# Nanobody edits against the molecular chaperone DnaJ from Puniceicoccales

Target sequence: MKKSQIFQTKVDEQPDNSLFRFSLGQALHEEGAASESIPHLQHCADSREDWMLPRILLGKALLQAGRPSEAKPILEKALNLAVEQHHDDPAGELRALIADL

Starting nanobody, numbered sequentially along the chain: DVQLVESGGGLVQAGGSLRVSCAASGRTFSIQGMGWFRQAPGKEREFVAAIRWFDGSTYYADSVKGRFTISRDSAKNTVYLQMNSLKPEDTAVYYCAATEWPLLYNELLGDEDLYWGQGTQVTVSS

Co-folded model of the target and the binder:
């Protein structure tokens, strides 16, 4: 059984559980279905202002879906979080992604 | 790619205490949890303890509850296992593990979903 199927079941049972939403979004990314992750990762980003990783995945999913104008502010927020939280490697990756937009 | 390095193993008398540690390096920003497994000679590897990054929740095997404590230093991506009241049956190679998935303690966390350290030997003598 795919991870996305398992986490979809958990999200269906507890739709407001941000941990399950994030897990579903990460599984969809890994399975090559990143555009399907968008509503779940948006839920995660809306739930916590300081959560960097869902914003990175959300921005990437929006880029893959051909929605760069929506991705840019999300990736910029993720970059600010990466800098504030001292995550140098993600900060470098995010700067490169943003520069190509 | 995450690399895990254990330290602190050794020989200790029954009733004694030992602390093992595990430092993560590489792409550590995606780690969602870390923990410890152990394998005694001739036995299957078994879960010992884990800590979830998201909310700091801790989990223990029944055989170690009340004796072992897992903790973290998120600034260093390091976890510790404080082992008190050690028994000869605690003798094993202790493996650090890390995951990029939330710790749910079910079939979702197979061996292929974990990064593993090389292990550190803990020997408890009578």
């Amino acid at each position: 059984m795919k991870k996305s199927q398992i986490f979809q079941t958990k999200v269906d049972e507890q739709p407001d559980n941000s941990l399950f939403r994030f897990s579903l979004g990460q599984a969809l990314h890994e399975e090559g279905a990143a555009s399907e992750s968008i509503p779940h990762l948006q839920h995660c980003a809306d739930s916590r202002e300081d959560w960097m990783l869902p914003r990175i995945l959300l921005g990437k999913a929006l880029l893959q879906a051909g929605r760069p104008s929506e991705a840019k502010p999300i990736l910029e927020k993720a970059l600010n979080l990466a800098v504030e939280q001292h995550h140098d490697d993600p900060a470098g990756e995010l700067r490169a992604l943003i520069a190509d937009l | 790619d995450v690399q895990l390095v254990e330290s602190g193993g050794g020989l200790v008398q029954a009733g004694g205490s030992l602390r093992v540690s595990c430092a993560a390096s590489g792409r550590t920003f995606s780690i969602q949890g870390m923990g410890w497994f152990r394998q005694a000679p001739g036995k299957e590897r078994e879960f010992v303890a884990a800590i979830r990054w998201f909310d700091g929740s801790t989990y223990y095997a029944d055989s170690v509850k009340g004796r072992f404590t897992i903790s973290r230093d998120s600034a260093k991506n390091t976890v510790y296992l404080q082992m008190n009241s050690l028994k000869p049956e605690d003798t094993a190679v202790y493996y650090c593990a890390a995951t990029e998935w939330p710790l749910l303690y079910n079939e979702l966390l197979g061996d292929e979903d974990l990064y593993w350290g090389q292990g550190t030997q803990v020997t408890v003598s009578s």

All structures and outcomes here, however plausible, are computed predictions rather than measurements.

## G26A, F29M and D113P

The candidate combining G26A, F29M and D113P ranks lower than the starting design and has no reliable pose. In the starting binder, Phe29 of CDR1 packs against target Met52 and Pro90, Gly26 grazes target Asp89, and Asp113 of CDR3 forms a salt bridge with target Lys3. Methionine lacks the flat ring and proline the charge, so either loss could contribute.

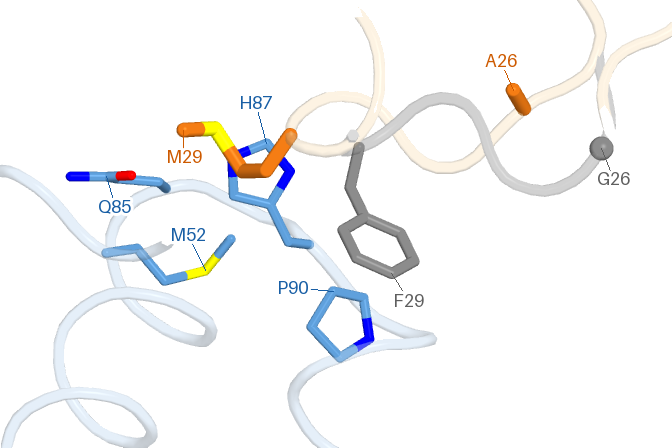
F29M and G26A laid onto the earlier pose near target Met52, His87 and Pro90, with old side chains gray, new ones orange and target residues blue. Throughout, dashed lines are the polar contacts of just the one model drawn; some don't hold up in repeat predictions, and the text doesn't count them.

## G26D, L108D and D113S

Together, G26D, L108D and D113S are computed to be unfavorable, leaving the binder's placement uncertain. Its CDR3 Leu108 had rested on target Ile6 and Phe7, a nonpolar surface likely to suit aspartate poorly. The charge that paired with target Lys3 is also removed, and CDR1 gains an acid near target Asp89.

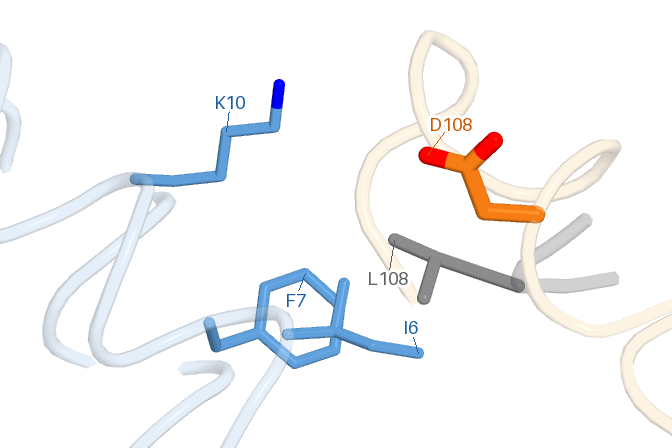
L108D beside target Ile6, Phe7 and Lys10.

## W101H and P102W

With W101H and P102W, the candidate ranks lower, and no dependable complex emerges. In the running best, CDR3 Trp101 spreads across target Lys3, Phe7, Gln26, Ala27 and Glu30, while Pro102 sits against target Leu19 and Ser23. Histidine offers less surface, and a tryptophan one position along may not fit the space proline occupied.

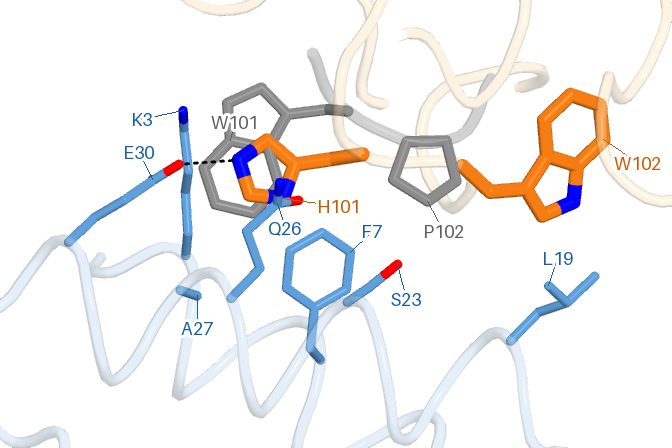
W101H and P102W with target Phe7, Leu19, Ser23 and Gln26.

## F54I and N106L

Pairing F54I with N106L gives a lower rank and an unresolved pose. The binder's CDR2 Phe54 had packed against target Leu19, Arg48 and Trp51, whereas CDR3 Asn106 had no persistent contact. One edit reshapes a contacting side chain and the other could alter the loop, but this pair cannot separate the effects.

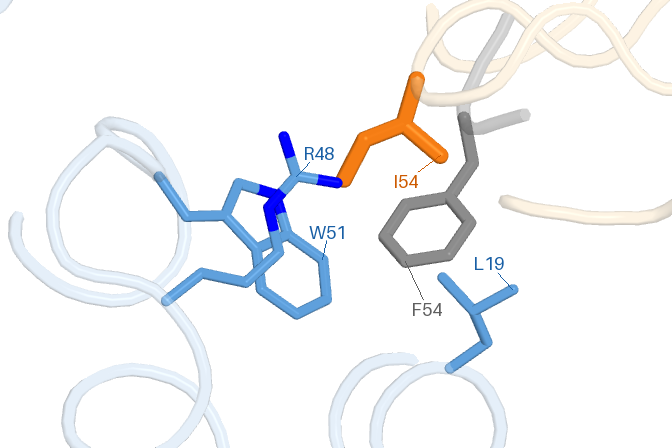
F54I near target Leu19, Arg48 and Trp51.

## W101D and L108F

W101D plus L108F is computed to be unfavorable, with no trustworthy pose. Aspartate replaces the binder's broad indole ring with a small acid near target Phe7 and Glu30, which could cost packing and add repulsion. Phenylalanine keeps binder position 108 nonpolar, but its fit against target Ile6 and Phe7 cannot be judged.

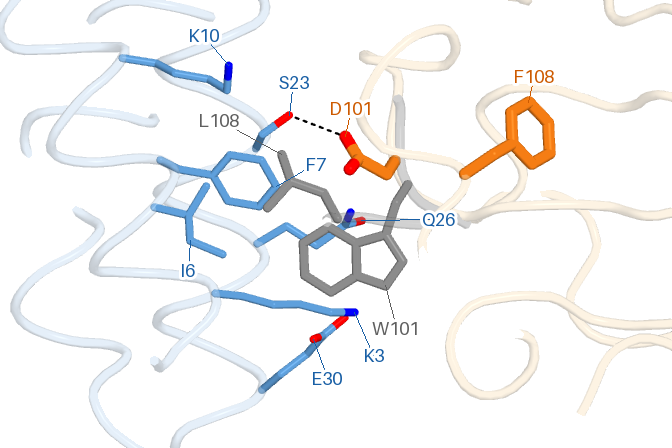
W101D and L108F with target Ile6, Phe7, Gln26 and Glu30.

## Q32M

Q32M alone leaves the rank essentially unchanged. The binder's CDR1 Gln32 only brushes target Phe22 and Leu53, whereas methionine packs against target Leu19 and Phe22, and binder Trp101 also reaches target Ser23. The added packing brings no clear advantage, so the starting design remains the running best.

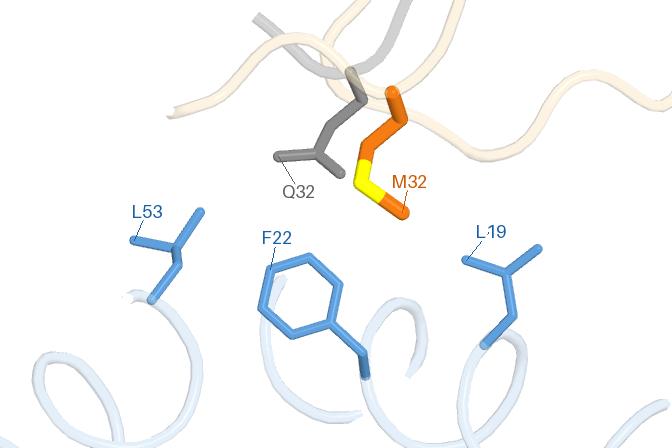
Q32M beside target Leu19, Phe22 and Leu53.

## F54I

On its own, F54I ranks far higher and becomes the running best. Isoleucine keeps the packing against target Arg48 and Trp51, gives up Leu19, and gains a backbone hydrogen bond to Arg48. Elsewhere, binder Gln32 settles against target Leu53, Trp101 reaches target Ser23, and Pro102 shifts from target Ser23 to Phe22.

The smaller, branched side chain may let CDR2 seat more closely. This result also implicates N106L, alone or in combination, in the earlier pair's lower rank.

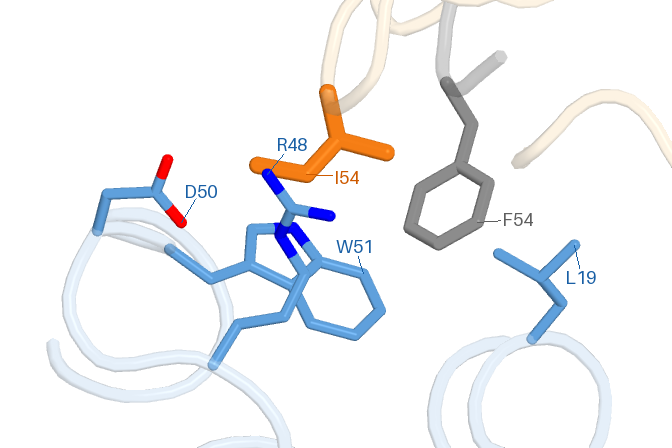
F54I with target Leu19, Arg48, Asp50 and Trp51.

## Q32E, W101Q and P102A

The combination of Q32E, W101Q and P102A ranks far lower than the new running best and cannot be placed reliably. Binder Gln32 had packed on target Phe22 and Leu53 and hydrogen-bonded to Gln26, so glutamate brings charge to a partly nonpolar site. The CDR3 edits also shrink the surfaces that covered target Phe7, Leu19 and Phe22.

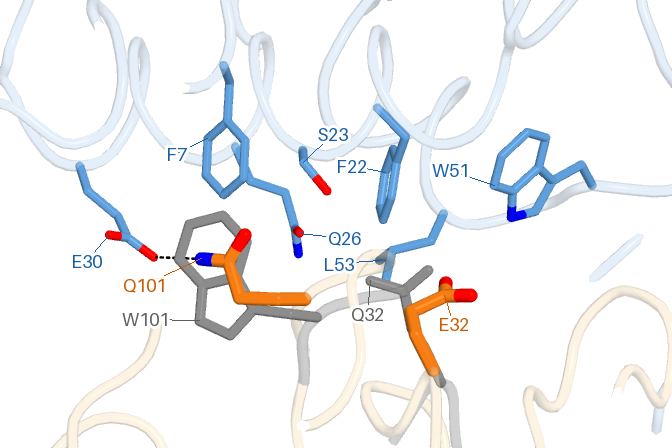
W101Q and Q32E near target Phe7, Phe22, Gln26 and Leu53.

## S30W, R52N and I54F

S30W, R52N and I54F are together computed to be strongly unfavorable, and the pose becomes uncertain. Restoring the binder's Phe54 undoes a favorable edit and probably accounts for part of the drop. Tryptophan also adds bulk where CDR1 Ser30 just reached target Leu53, and asparagine shortens CDR2 Arg52, which lay against target Leu19.

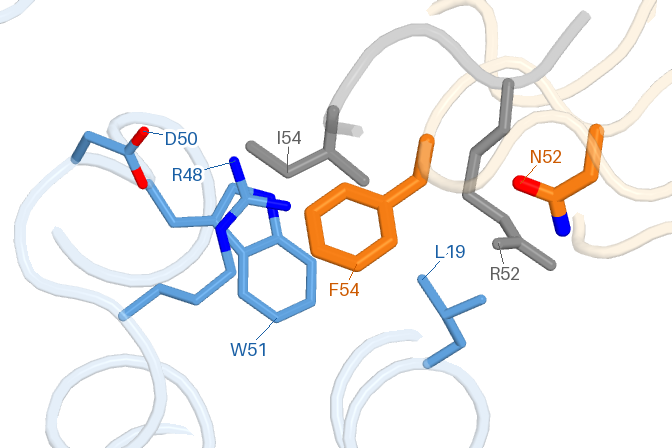
I54F and R52N near target Leu19, Arg48 and Trp51.

## W101Q, P102A and L104A

A much lower rank follows W101Q, P102A and L104A, with no credible pose. In the running best, CDR3 Leu104 packs against target Phe7, Leu19 and Phe20, adjoining the surface covered by binder Trp101 and Pro102. Trimming all three plausibly leaves too little to cover this hydrophobic patch.

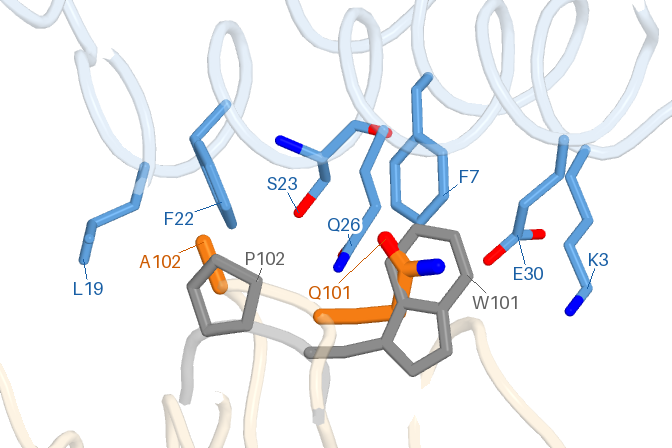
W101Q and P102A with target Phe7, Leu19, Phe22 and Gln26.

## R52M, W101R and L104Q

The candidate carrying R52M, W101R and L104Q ranks far lower and lacks a settled pose. Methionine could in principle preserve binder Arg52's packing on target Leu19. The other edits replace the binder's hydrophobic contacts with target Phe7 by charged or polar groups, a likelier source of the decline.

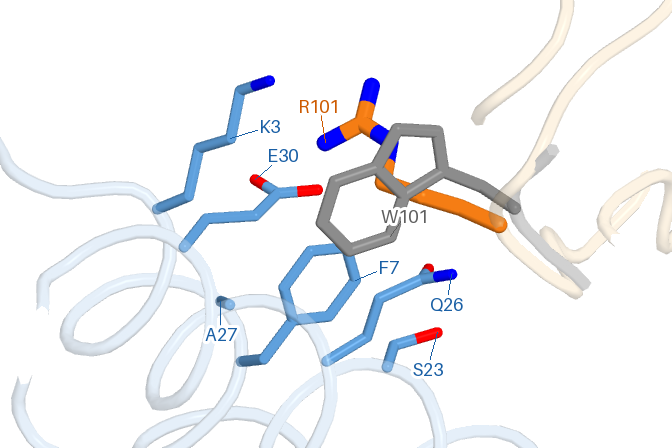
W101R near target Lys3, Phe7, Gln26 and Glu30.

## S57F and W101R

S57F with W101R is computed to be strongly unfavorable, and the complex is poorly defined. CDR2 Ser57 had no lasting target contact, which points toward the loss of binder Trp101, although the new phenylalanine could also interfere. Arginine might pair with target Glu30, but it would also bring positive charge near Lys3.

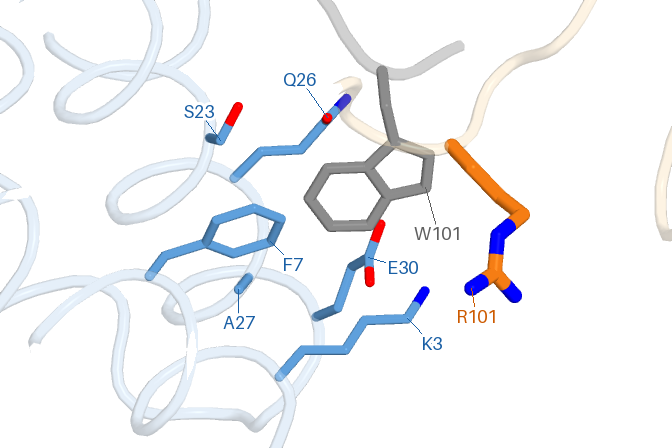
W101R with target Lys3, Ser23, Ala27 and Glu30.

## I54Q and E100N

Introducing I54Q and E100N lowers the rank sharply and leaves no reliable pose. Glutamine is a polar substitute for the binder isoleucine that lay against target Arg48 and Trp51. CDR3 Glu100 met target Gln26 through a backbone hydrogen bond, which asparagine could in principle retain, so position 54 is the more likely cause.

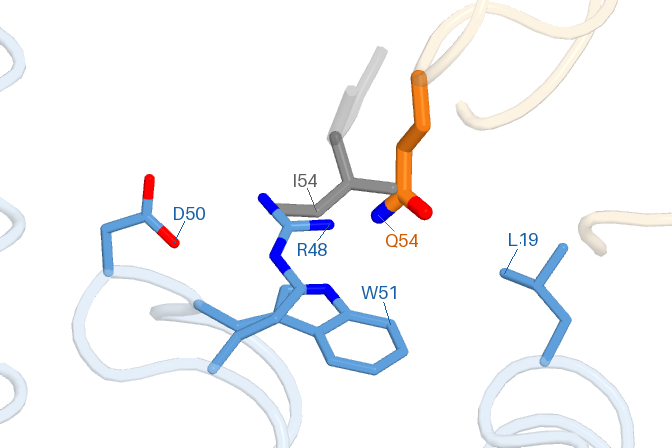
I54Q beside target Leu19, Arg48 and Trp51.

## S30L, I54W and E100Y

With S30L, I54W and E100Y, the candidate ranks far lower. The binder's Trp54 packs on target Leu19 and Arg48 but loses the Trp51 contact and the backbone hydrogen bond to Arg48. Its Tyr100 keeps the backbone bond to target Gln26, while Leu30 makes no stable contact.

Binder Gln32 stops packing on target Phe22 and Leu53, and a new salt bridge from binder Arg27 to target Glu93 evidently does not compensate. The pattern suggests that a large ring at position 54 seats poorly, though the edit is not isolated.

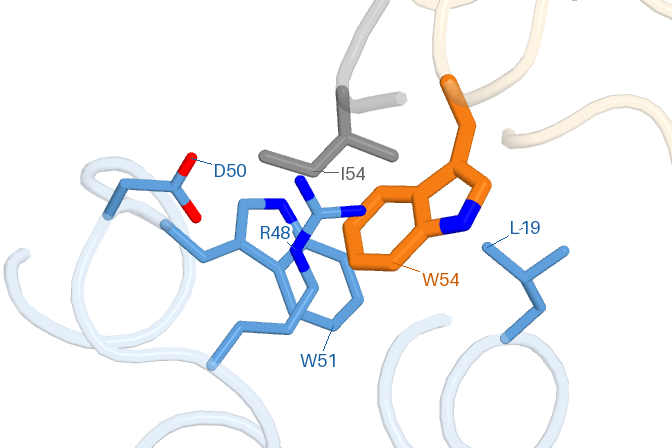
I54W with target Leu19, Arg48, Asp50 and Trp51.

## Q32N, R52M and W101R

Q32N, R52M and W101R together rank much lower, without a dependable pose. The binder's shorter Asn32 may fall short of target Phe22, Gln26 and Leu53, and the side chain facing target Leu19 from CDR2 also changes. As in the other Arg101 candidates, losing the indole is a plausible cause.

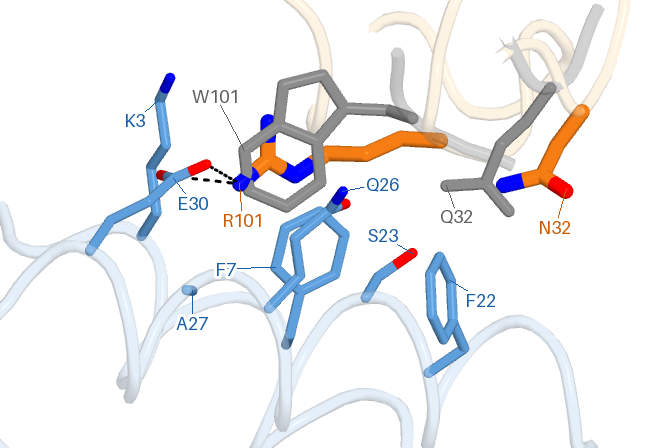
W101R and Q32N near target Phe7, Phe22, Gln26 and Glu30.

## Q32M, E100R and P102E

The set Q32M, E100R and P102E is computed to be favorable and becomes the running best. Binder Arg100 keeps the backbone hydrogen bond to target Gln26, adds packing and further hydrogen bonding there, and forms a salt bridge with target Glu30. Binder Glu102 packs on target Leu19 and Phe20, where proline met Leu19 and Phe22, and makes a backbone hydrogen bond to Ser23.

Binder Met32 covers target Leu19 and Phe22, giving up glutamine's contacts with Leu53 and Gln26. Binder Ile54 gains target Leu19 but loses its backbone bond to Arg48, and Asp113 now packs on target Lys3. Because Q32M was neutral earlier, the CDR3 edits may drive the gain, perhaps through better charge pairing with target Glu30.

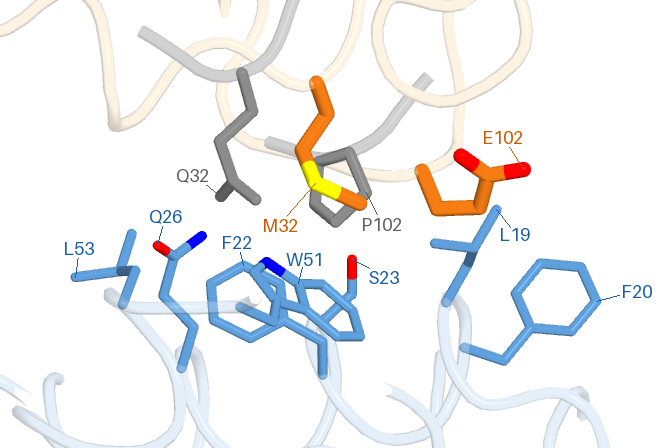
Q32M and P102E with target Leu19, Phe20, Phe22 and Ser23.

## M32Q and W101Q

M32Q with W101Q ranks far lower, and the binder's position is no longer well defined. The first edit removes methionine's packing on target Leu19 and Phe22, but restores a residue tolerated in earlier designs. That makes the loss of binder Trp101, spanning target Phe7 and the Ser23 to Glu30 helix, the stronger explanation.

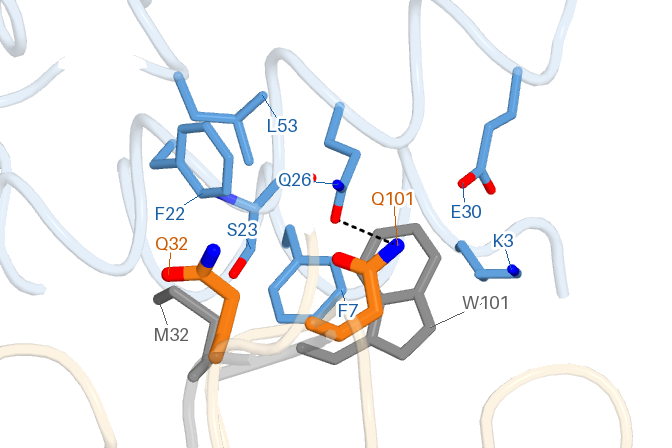
W101Q and M32Q near target Phe7, Phe22, Gln26 and Glu30.

## R52S and L103G

Combining R52S and L103G ranks far higher, and both edits are carried forward. Binder position 52 only skims target Leu19 before and after, while CDR3 Gly103 gives up leucine's packing on target Phe7. Elsewhere, binder Ile54 regains its backbone hydrogen bond to target Arg48 and Leu108 reaches target Lys10, although Arg100 loses its packing on target Gln26.

Contacts at the edited positions do not explain the gain. Less bulk or a more flexible CDR3 may help the loops settle, but neither edit is tested alone.

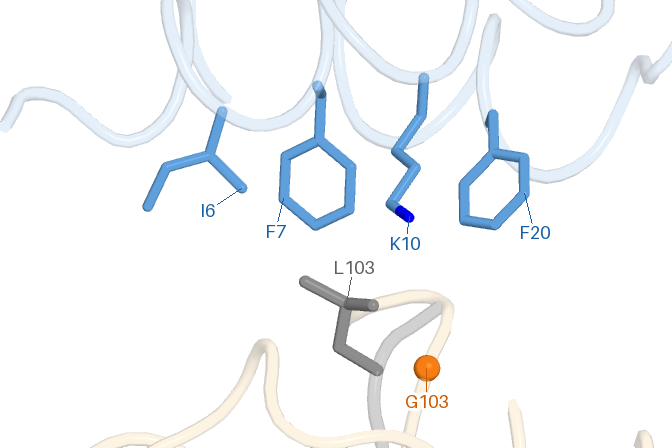
L103G near target Ile6, Phe7, Lys10 and Phe20.

## The resulting design

The best design overall carries Q32M, R52S, F54I, E100R, P102E and L103G. It ranks far higher than the start, and its interface is predicted with confidence.

Final sequence: DVQLVESGGGLVQAGGSLRVSCAASGRTFSIMGMGWFRQAPGKEREFVAAISWIDGSTYYADSVKGRFTISRDSAKNTVYLQMNSLKPEDTAVYYCAATRWEGLYNELLGDEDLYWGQGTQVTVSS

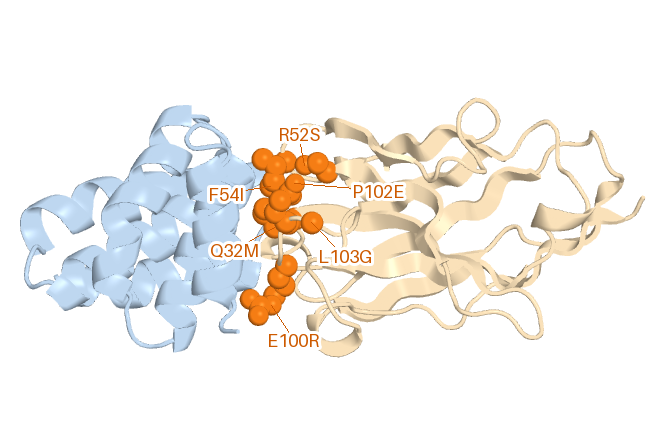
The whole final complex, with the target pale blue, the binder pale orange and side chains that differ from the start as orange spheres.

## What the predictions favor against this target

The predictions favor a broad aromatic at binder position 101, where tryptophan covers target Lys3, Phe7, Ser23, Gln26, Ala27 and Glu30. Position 54 suits a compact, branched hydrophobe against target Leu19, Arg48 and Trp51, and isoleucine there is the only gain traced to a single edit.

Further nonpolar contact comes from binder Phe29 on target Met52, His87 and Pro90, Met32 on target Leu19 and Phe22, and Leu108 on target Lys10 and Phe20. Binder Arg100 and Asp113 supply charges complementary to target Glu30 and Lys3, respectively, while Glu102 packs on target Leu19 and Phe20 and makes a backbone bond to Ser23. Small residues at binder positions 52 and 103 are favored as a pair.

The main changes to avoid are replacing Trp101 with polar or charged residues and putting an aromatic ring at position 54. Candidates with Gln54, Asp108 or Leu106, or without Leu104 or Asp113, also rank lower, although each carries other edits that may share the responsibility.